Client: The target is a pyridoxamine 5'-phosphate oxidase N-terminal domain-containing protein from Amycolatopsis, possibly just one domain of it: MSGIELSQDVTDRLGKEAVAWLVTVNAKGQPQASPVWYLWHGGALWVQSQPDVGKTRNIGTNPKVAFHLDGDGRGGGIVSIDATAELGGTPSEGYREAYAAKYEHLITGALKTTVEGFFDDYSVPIAITPARVRAW

The starting binder is a nanobody, numbered sequentially along its chain: EVQLVESGGGLVQAGGSLGLSCSASGLDIKYDIMGWYRQAPGKQREFVARILNKKSIIYADTVKGRFTISRDNAKNTVYLQMNSLKPEDTAVYYCSSVRIPQTEYWGQGTLVTVSS

Folding the sequences together gives this model.
């Protein structure tokens, strides 16, 4: 059981903001940032991914990641999280329901699929365990 | 720069068939949900079909059984085969690409006219 407590202000933003940036490092040491959907659940950040994409390959060889919210566009409103990532973990009970509560309108509206179809398509959970949080 | 370019539109008689294609550049479509939408004059753009992979395909009710969406990732191209065409299928057909979280790209469209 290792992970850090996040402040209420940070967890509130993780519950409301749809998009964050996940930075992974490829085999040549190059950091790569990609936008993700995510859920703070059971003490970890969870990203649902398709199998065999860049971020999953990078995590498979280097588990050190950064997770960053958008901020306010002016360099404020920062939440920056140093973390480790693991492919294929098992989220705690209630995960799919909580994920659907946050994203169902985008799953049906933008992706034109069902919640069930989404999890069938984006079948690889990525567990992201925060190690250090900087916020201002 | 991402570009989606539709082709294959034209004039066809009711009951006929037409194949559309959408070629992508600037992105690898393997990871995207690819779709077709259409817009008739004076109407809102409506969903036609979308595909992620062979097990994840959705059609609008109005085209089920008549239209088939497919993709060729090696050619970076998505297709729409339209059979048993009706005058109400007349529209500009648009190709779309969607990747989580919400990056969405659209083509310029190709006109399909179905005469009675």
């Amino acid at each position: 059981m290792s992970g850090i407590e996040l402040s209420q202000d940070v967890t509130d933003r993780l519950g409301k903001e749809a998009v964050a940036w996940l930075v992974t490092v490829n085999a040549k040491g190059q950091p790569q940032a990609s936008p993700v959907w995510y859920l703070w659940h059971g003490g970890a950040l969870w990203v649902q991914s398709q199998p065999d994409v860049g971020k999953t390959r990078n995590i498979g060889t280097n588990p050190k990641v950064a997770f960053h919210l958008d901020g306010d566009g002016r360099g404020g409103g920062i939440v920056s999280i140093d973390a480790t990532a693991e492919l294929g973990g098992t989220p705690s009970e209630g995960y799919r329901e909580a994920y659907a509560a946050k994203y169902e309108h985008l799953i049906t509206g933008a992706l034109k699929t069902t919640v069930e179809g989404f999890f069938d398509d984006y079948s690889v959970p990525i567990a992201i365990t925060p190690a250090r949080v900087r916020a201002w | 720069e991402v570009q989606l370019v539709e082709s294959g539109g034209g004039l066809v008689q009711a009951g006929g068939s037409l194949g559309l294609s959408c070629s992508a550049s600037g992105l690898d479509i393997k990871y995207d949900i690819m779709g077709w939408y259409r817009q008739a004059p004076g109407k809102q753009r409506e969903f036609v079909a979308r595909i992620l992979n062979k097990k994840s395909i959705i059609y609008a009710d109005t085209v089920k059984g008549r239209f088939t969406i497919s993709r060729d990732n090696a050619k970076n191209t998505v297709y729409l085969q339209m059979n048993s065409l009706k005058p109400e299928d007349t529209a500009v057909y648009y190709c779309s690409s969607v990747r989580i979280p919400q990056t969405e790209y659209w083509g310029q469209g190709t006109l399909v006219t179905v005469s009675s």

What is the site like?

Consultant: It has a nonpolar patch formed by target residues W37, L111, F118 and Y122, with polar Q50, T113 and D121 nearby. The binder's CDR3 lies on the patch, while CDR1 and CDR2 reach the polar residues. All structures and binding outcomes here are computed, not measured. Each design is compared with the template, meaning the best design so far.

Client: What does S56K+I100W do, in CDR2 and CDR3?

Consultant: By the model, it makes binding less likely. In the template, binder S56 hydrogen-bonds to target D121, and binder I100 nestles among target W37, L111, F118 and Y122. The variant has no reliable pose. Tryptophan may be too bulky, but the lysine could also be responsible.

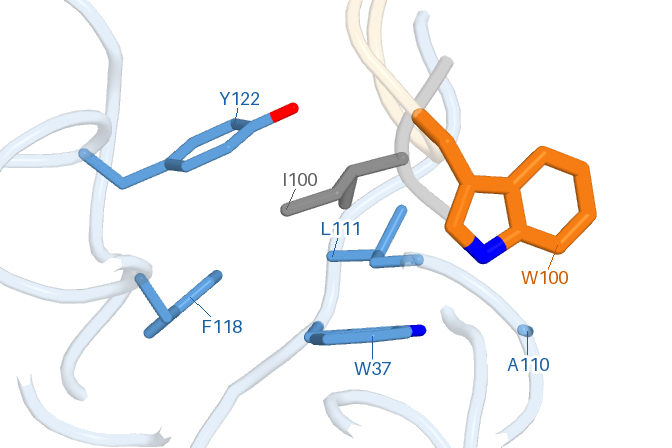
I100W near target W37, L111, F118 and Y122, with the old side chain gray, the new one orange and target residues blue. Only one of the repeated predictions is pictured each time, with dashes for its possible hydrogen bonds; only those that persist from model to model count as bonds in the text.

Client: And L52R, in CDR2?

Consultant: This design is less likely to bind, the model says. Binder L52 rests against target Q50 and D121. Arginine might seem a natural partner for aspartate, but the prediction settles on no clear arrangement, perhaps because the longer side chain fits poorly.

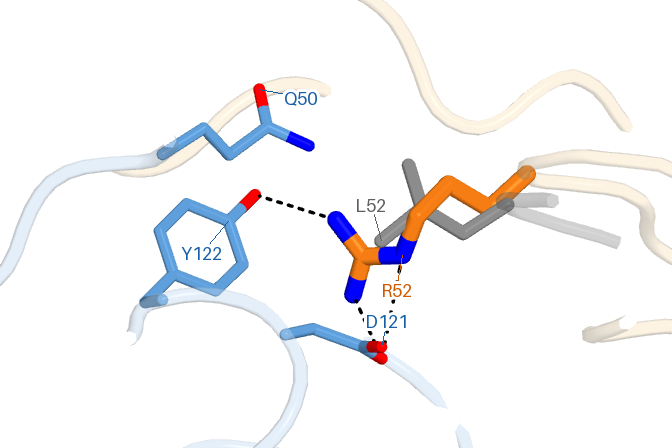
L52R with target Q50, D121 and Y122.

Client: How about R50F+I100Y?

Consultant: The predicted chance of binding falls. Phenylalanine cannot make the hydrogen bond from CDR2's R50 to target T113, and tyrosine brings a broad ring to the patch I100 occupies. With the pose uncertain, neither edit can be singled out.

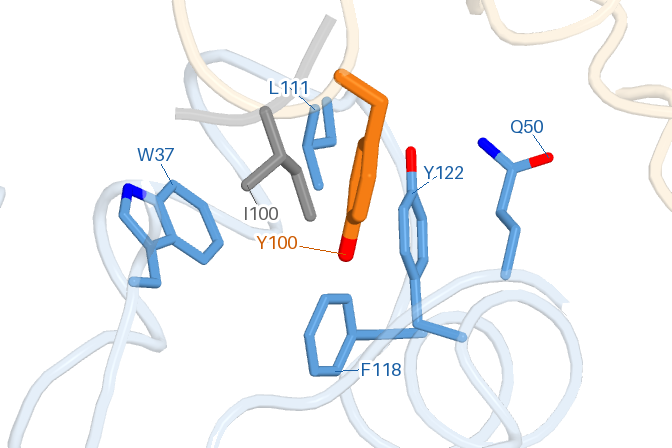
I100Y laid onto the template's pose, with target W37, Q50, L111, F118 and Y122.

Client: What about R50Y alone?

Consultant: The model rates it less likely to bind and cannot place it with confidence. Tyrosine can form hydrogen bonds, but it lacks the charge and flexible reach that presumably help arginine engage target T113 and its surroundings.

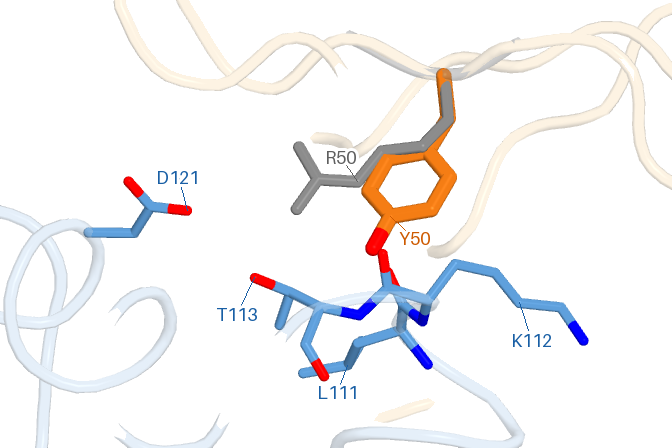
R50Y laid onto the template's pose, with target L111, K112, T113 and D121.

Client: And I100G?

Consultant: Binding becomes less likely in the model, with no dependable pose. Glycine removes the side chain that touches target W37, L111, F118 and Y122, which probably leaves a gap and also loosens CDR3.

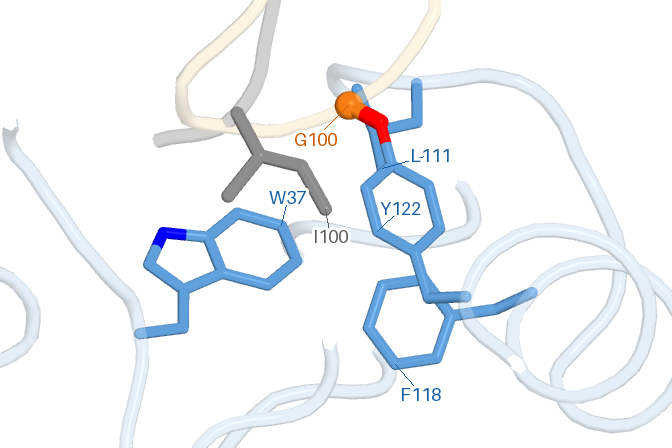
I100G with target W37, L111, F118 and Y122.

Client: What happens with Q102L, in CDR3?

Consultant: This one is more likely to bind, by the model. The binder's glutamine touches only target L106, whereas leucine also reaches W37 and A110. A nonpolar side chain appears to suit these greasy neighbours better than an amide, extending the area CDR3 covers. Q102L enters the template.

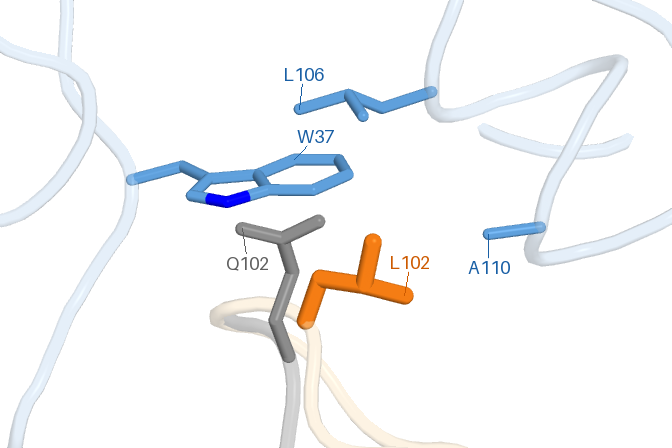
Q102L with target W37, L106 and A110.

Client: How does I100Y+P101G fare?

Consultant: The model finds it far less likely to bind. Binder P101 sits against target V19, P35, V36 and W37, next to I100's patch, and the variant has no trustworthy pose. Glycine gives up proline's packing and rigidity while tyrosine adds bulk, and either could do the damage.

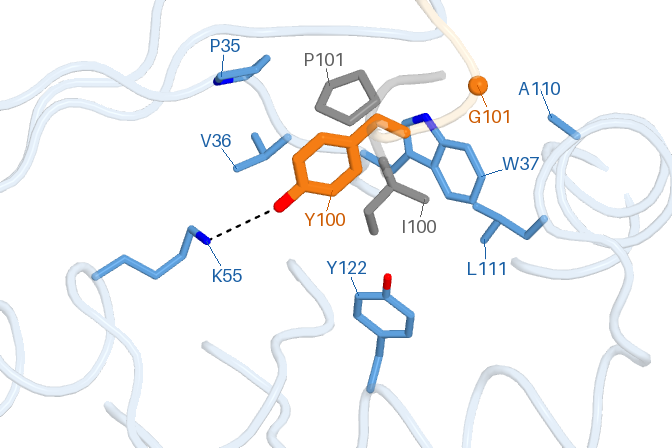
I100Y+P101G with target P35, V36, W37, A110, L111 and Y122.

Client: What about D32Y+L52T, in CDR1 and CDR2?

Consultant: Predicted binding becomes more likely. Binder position 32 makes no consistent target contact as either residue. At 52, leucine's contacts with target Q50 and D121 give way to threonine just grazing T113.

Elsewhere, binder Y31 gains packing against target Q50 and a hydrogen bond to the backbone of D52, and binder I33 reaches target T113. Target D121 loses a salt bridge from binder R50 and a hydrogen bond from S56. The loops may be settling differently around a smaller residue, though the credit cannot be divided. Both edits carry forward.

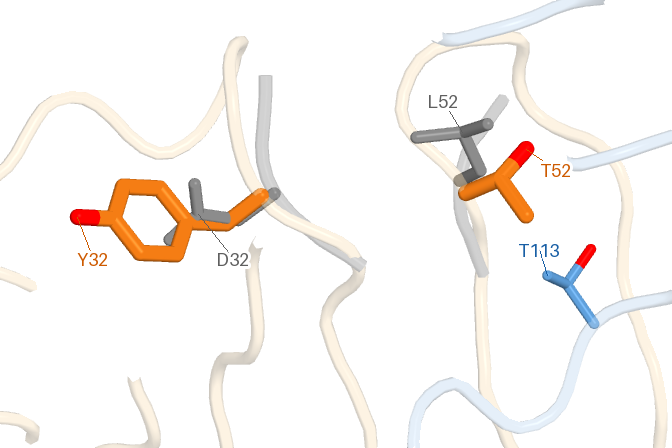
D32Y+L52T with target T113, the old binder laid onto the new pose.

Client: And I100P?

Consultant: It is far less likely to bind, according to the model. Proline still touches target W37, L111, F118 and Y122, but the backbone hydrogen bond from binder I100 to Y122 disappears. Proline has no backbone NH and restricts the loop's shape, which may explain that.

Binder N53 also loses its bond to target D121, and binder R99 its bond to target Q50. Binder K54 trades packing on target D120 for a backbone bond to it. Touching the same nonpolar residues is apparently not enough.

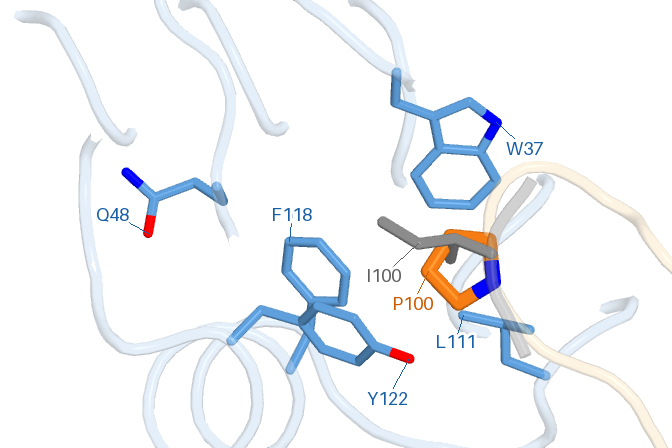
I100P with target W37, Q48, L111, F118 and Y122.

Client: What does I33L+I58V do, in CDR1 and CDR2?

Consultant: The model makes it far more likely to bind. Binder L33 lies against target L111 and T113, just as isoleucine does. Binder I58 skims target K112, and V58 skims K112, T113 and T114.

Those contacts hardly explain so large a gain. However, binder N53 and K54 now both hydrogen-bond to target D121 through their backbones, replacing N53's side-chain bond. Subtle changes of shape may let CDR2 seat better. The pair joins the template together.

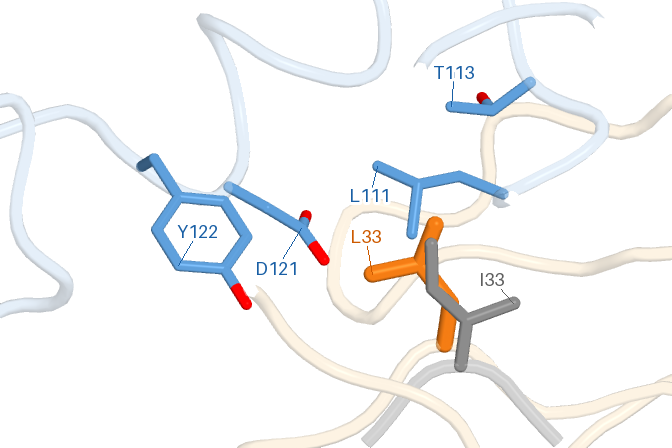
I33L with target L111, T113, D121 and Y122.

Client: How about R50L+K54R, both in CDR2?

Consultant: Binding is far less likely by the model, which finds no convincing pose. In the template, binder R50 hydrogen-bonds to the backbone of target L111 and leans on K112, while binder K54 lies against target D120 and D121. K54R keeps the charge, but leucine cannot supply R50's bond. That makes R50L the likelier cause, though the pair does not prove it.

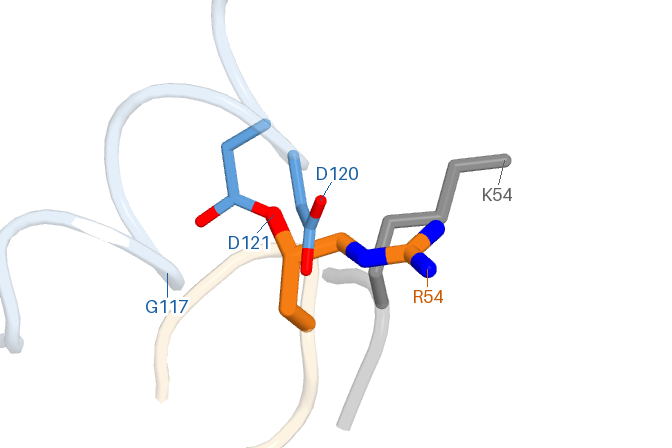
K54R with target G117, D120 and D121.

Client: And I100W+P101Y?

Consultant: The modelled likelihood of binding drops sharply. Binder W100 leaves isoleucine's patch for target S34 and P35, losing the backbone bond to Y122. Binder Y101 keeps proline's contacts with target P35, V36 and W37, loses V19, reaches F118 and Y122, and bonds to the backbone of Q48.

CDR1 shifts too, with Y31 no longer packing on target Q50 and L33 moving from target T113 to Y122. Two large rings seem to force a rearrangement that the new contacts do not repay.

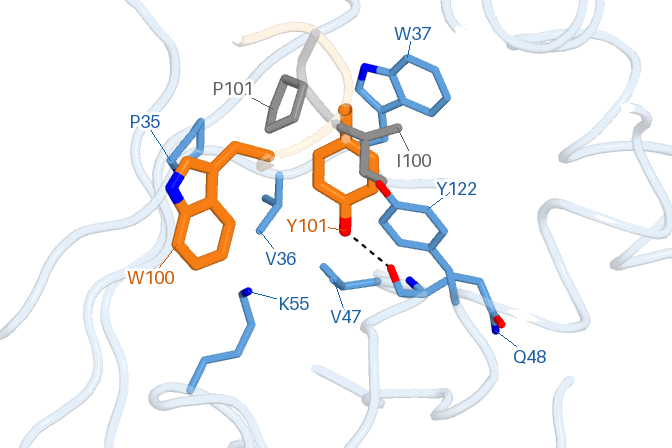
I100W+P101Y with target P35, V36, W37, Q48 and Y122.

Client: What of N53S+S56N, in CDR2?

Consultant: By the model, it is about as likely to bind as the template. Binder S53 keeps the backbone bond to target D121 and adds a side-chain bond. Binder S56 only brushes target T113, T114 and G117, whereas N56 rests on G117 and bonds to D120. Extra hydrogen bonds may gain little where water competes for the same groups. The template stays.

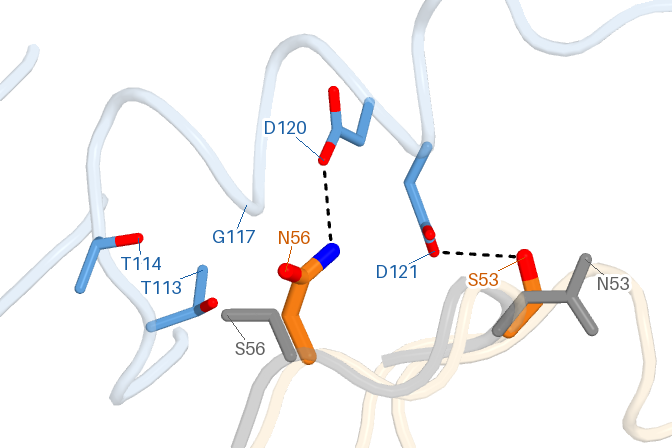
N53S+S56N with target T113, T114, G117, D120 and D121.

Client: What does T52R do?

Consultant: It leaves the design far less likely to bind in the model. Binder T52 lightly touches target T113, G117 and D121. Arginine forms a salt bridge with D121, but binder N53 and K54 lose their backbone bonds to that residue, and K54 comes off target D120. The large side chain seems to displace the loop, costing more than the charge pair provides.

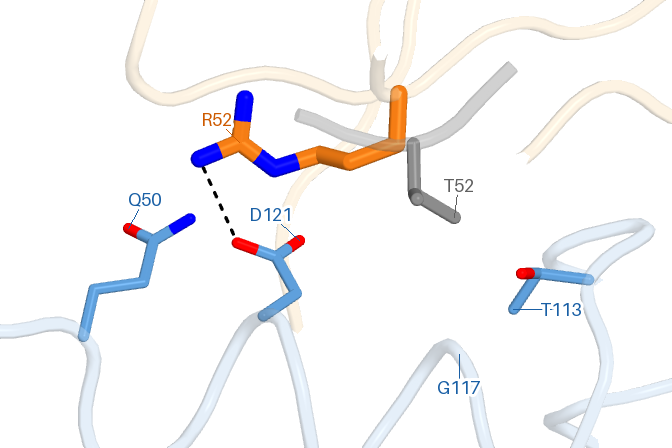
T52R with target Q50, T113, G117 and D121.

Client: And R50E+S56R?

Consultant: The model judges this pair far less likely to bind. Binder E50 loses arginine's bond to the target L111 backbone and only grazes L111 and K112. Binder R56 replaces serine's faint contacts with a salt bridge to target D120.

Although binder L102 gains contact with target L106, binder L33 loses T113, framework F47 loses K112, and N53 loses its backbone bond to D121. Glutamate cannot donate a hydrogen bond to a backbone carbonyl, a plausible cause, but R56 may share the blame.

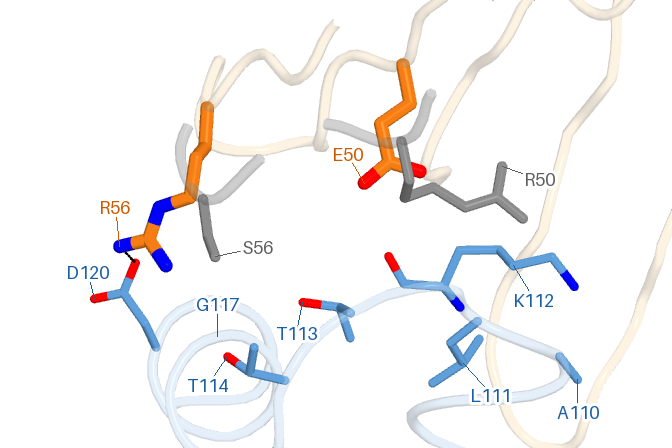
R50E+S56R with target L111, K112, T113, T114, G117 and D120.

Client: How about T52L+V58I?

Consultant: Restoring these starting residues makes binding less likely, by the model. Both go from glancing to firmer contact, binder L52 with target G117 and D121, and binder I58 with T113. Binder S56 also gains a bond to target T113. Yet N53 and K54 lose their backbone bonds to target D121, and K54 leaves D120, just as with T52R. That suggests bulk at 52 holds CDR2 away, although V58I may contribute.

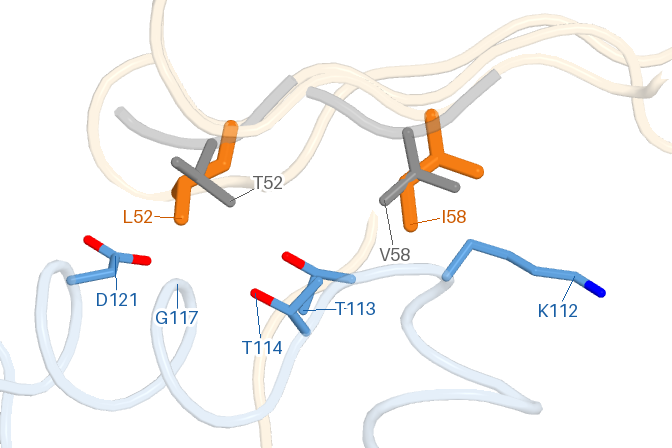
T52L+V58I with target K112, T113, T114, G117 and D121.

Client: Which design comes out best overall?

Consultant: The one carrying D32Y+I33L+L52T+I58V+Q102L. Its predicted interface is confident, and by the model it is far more likely to bind than the start. Its sequence is: EVQLVESGGGLVQAGGSLGLSCSASGLDIKYYLMGWYRQAPGKQREFVARITNKKSIVYADTVKGRFTISRDNAKNTVYLQMNSLKPEDTAVYYCSSVRIPLTEYWGQGTLVTVSS

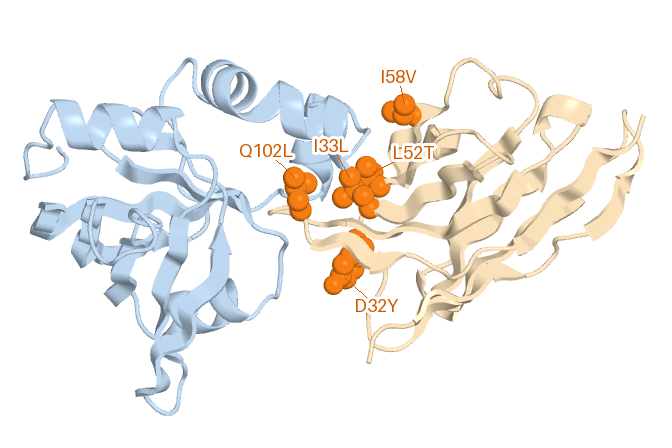
The whole final complex, with the target pale blue, the binder pale orange and side chains that differ from the start as orange spheres.

Client: So what does this target want from a binder?

Consultant: The predictions favor a compact, nonpolar CDR3. Binder I100 covers target W37, L111, F118 and Y122 and bonds to Y122 through its backbone. P101 fits against the target's V19, P35, V36 and W37, while V98 and L102 cover more of L111 and its surroundings. In CDR1, they favor Y31 beside target Q50, D52 and V53, and leucine at 33 against target L111 and T113.

In CDR2, they favor arginine at 50 to reach the target L111 backbone, and small residues at 52 and 58, apparently leaving room for the backbone at 53 and 54 to engage target D121. Binder positions 53 and 56 tolerate the modest polar swaps tried.

They disfavor replacing R50, arginine at 52, and glycine or proline at 100. Every design with an aromatic at 100 or without P101 also fares worse, though always with another edit present. Above all, the predictions favor preserving the backbone hydrogen bonds over adding a salt bridge or more bulk.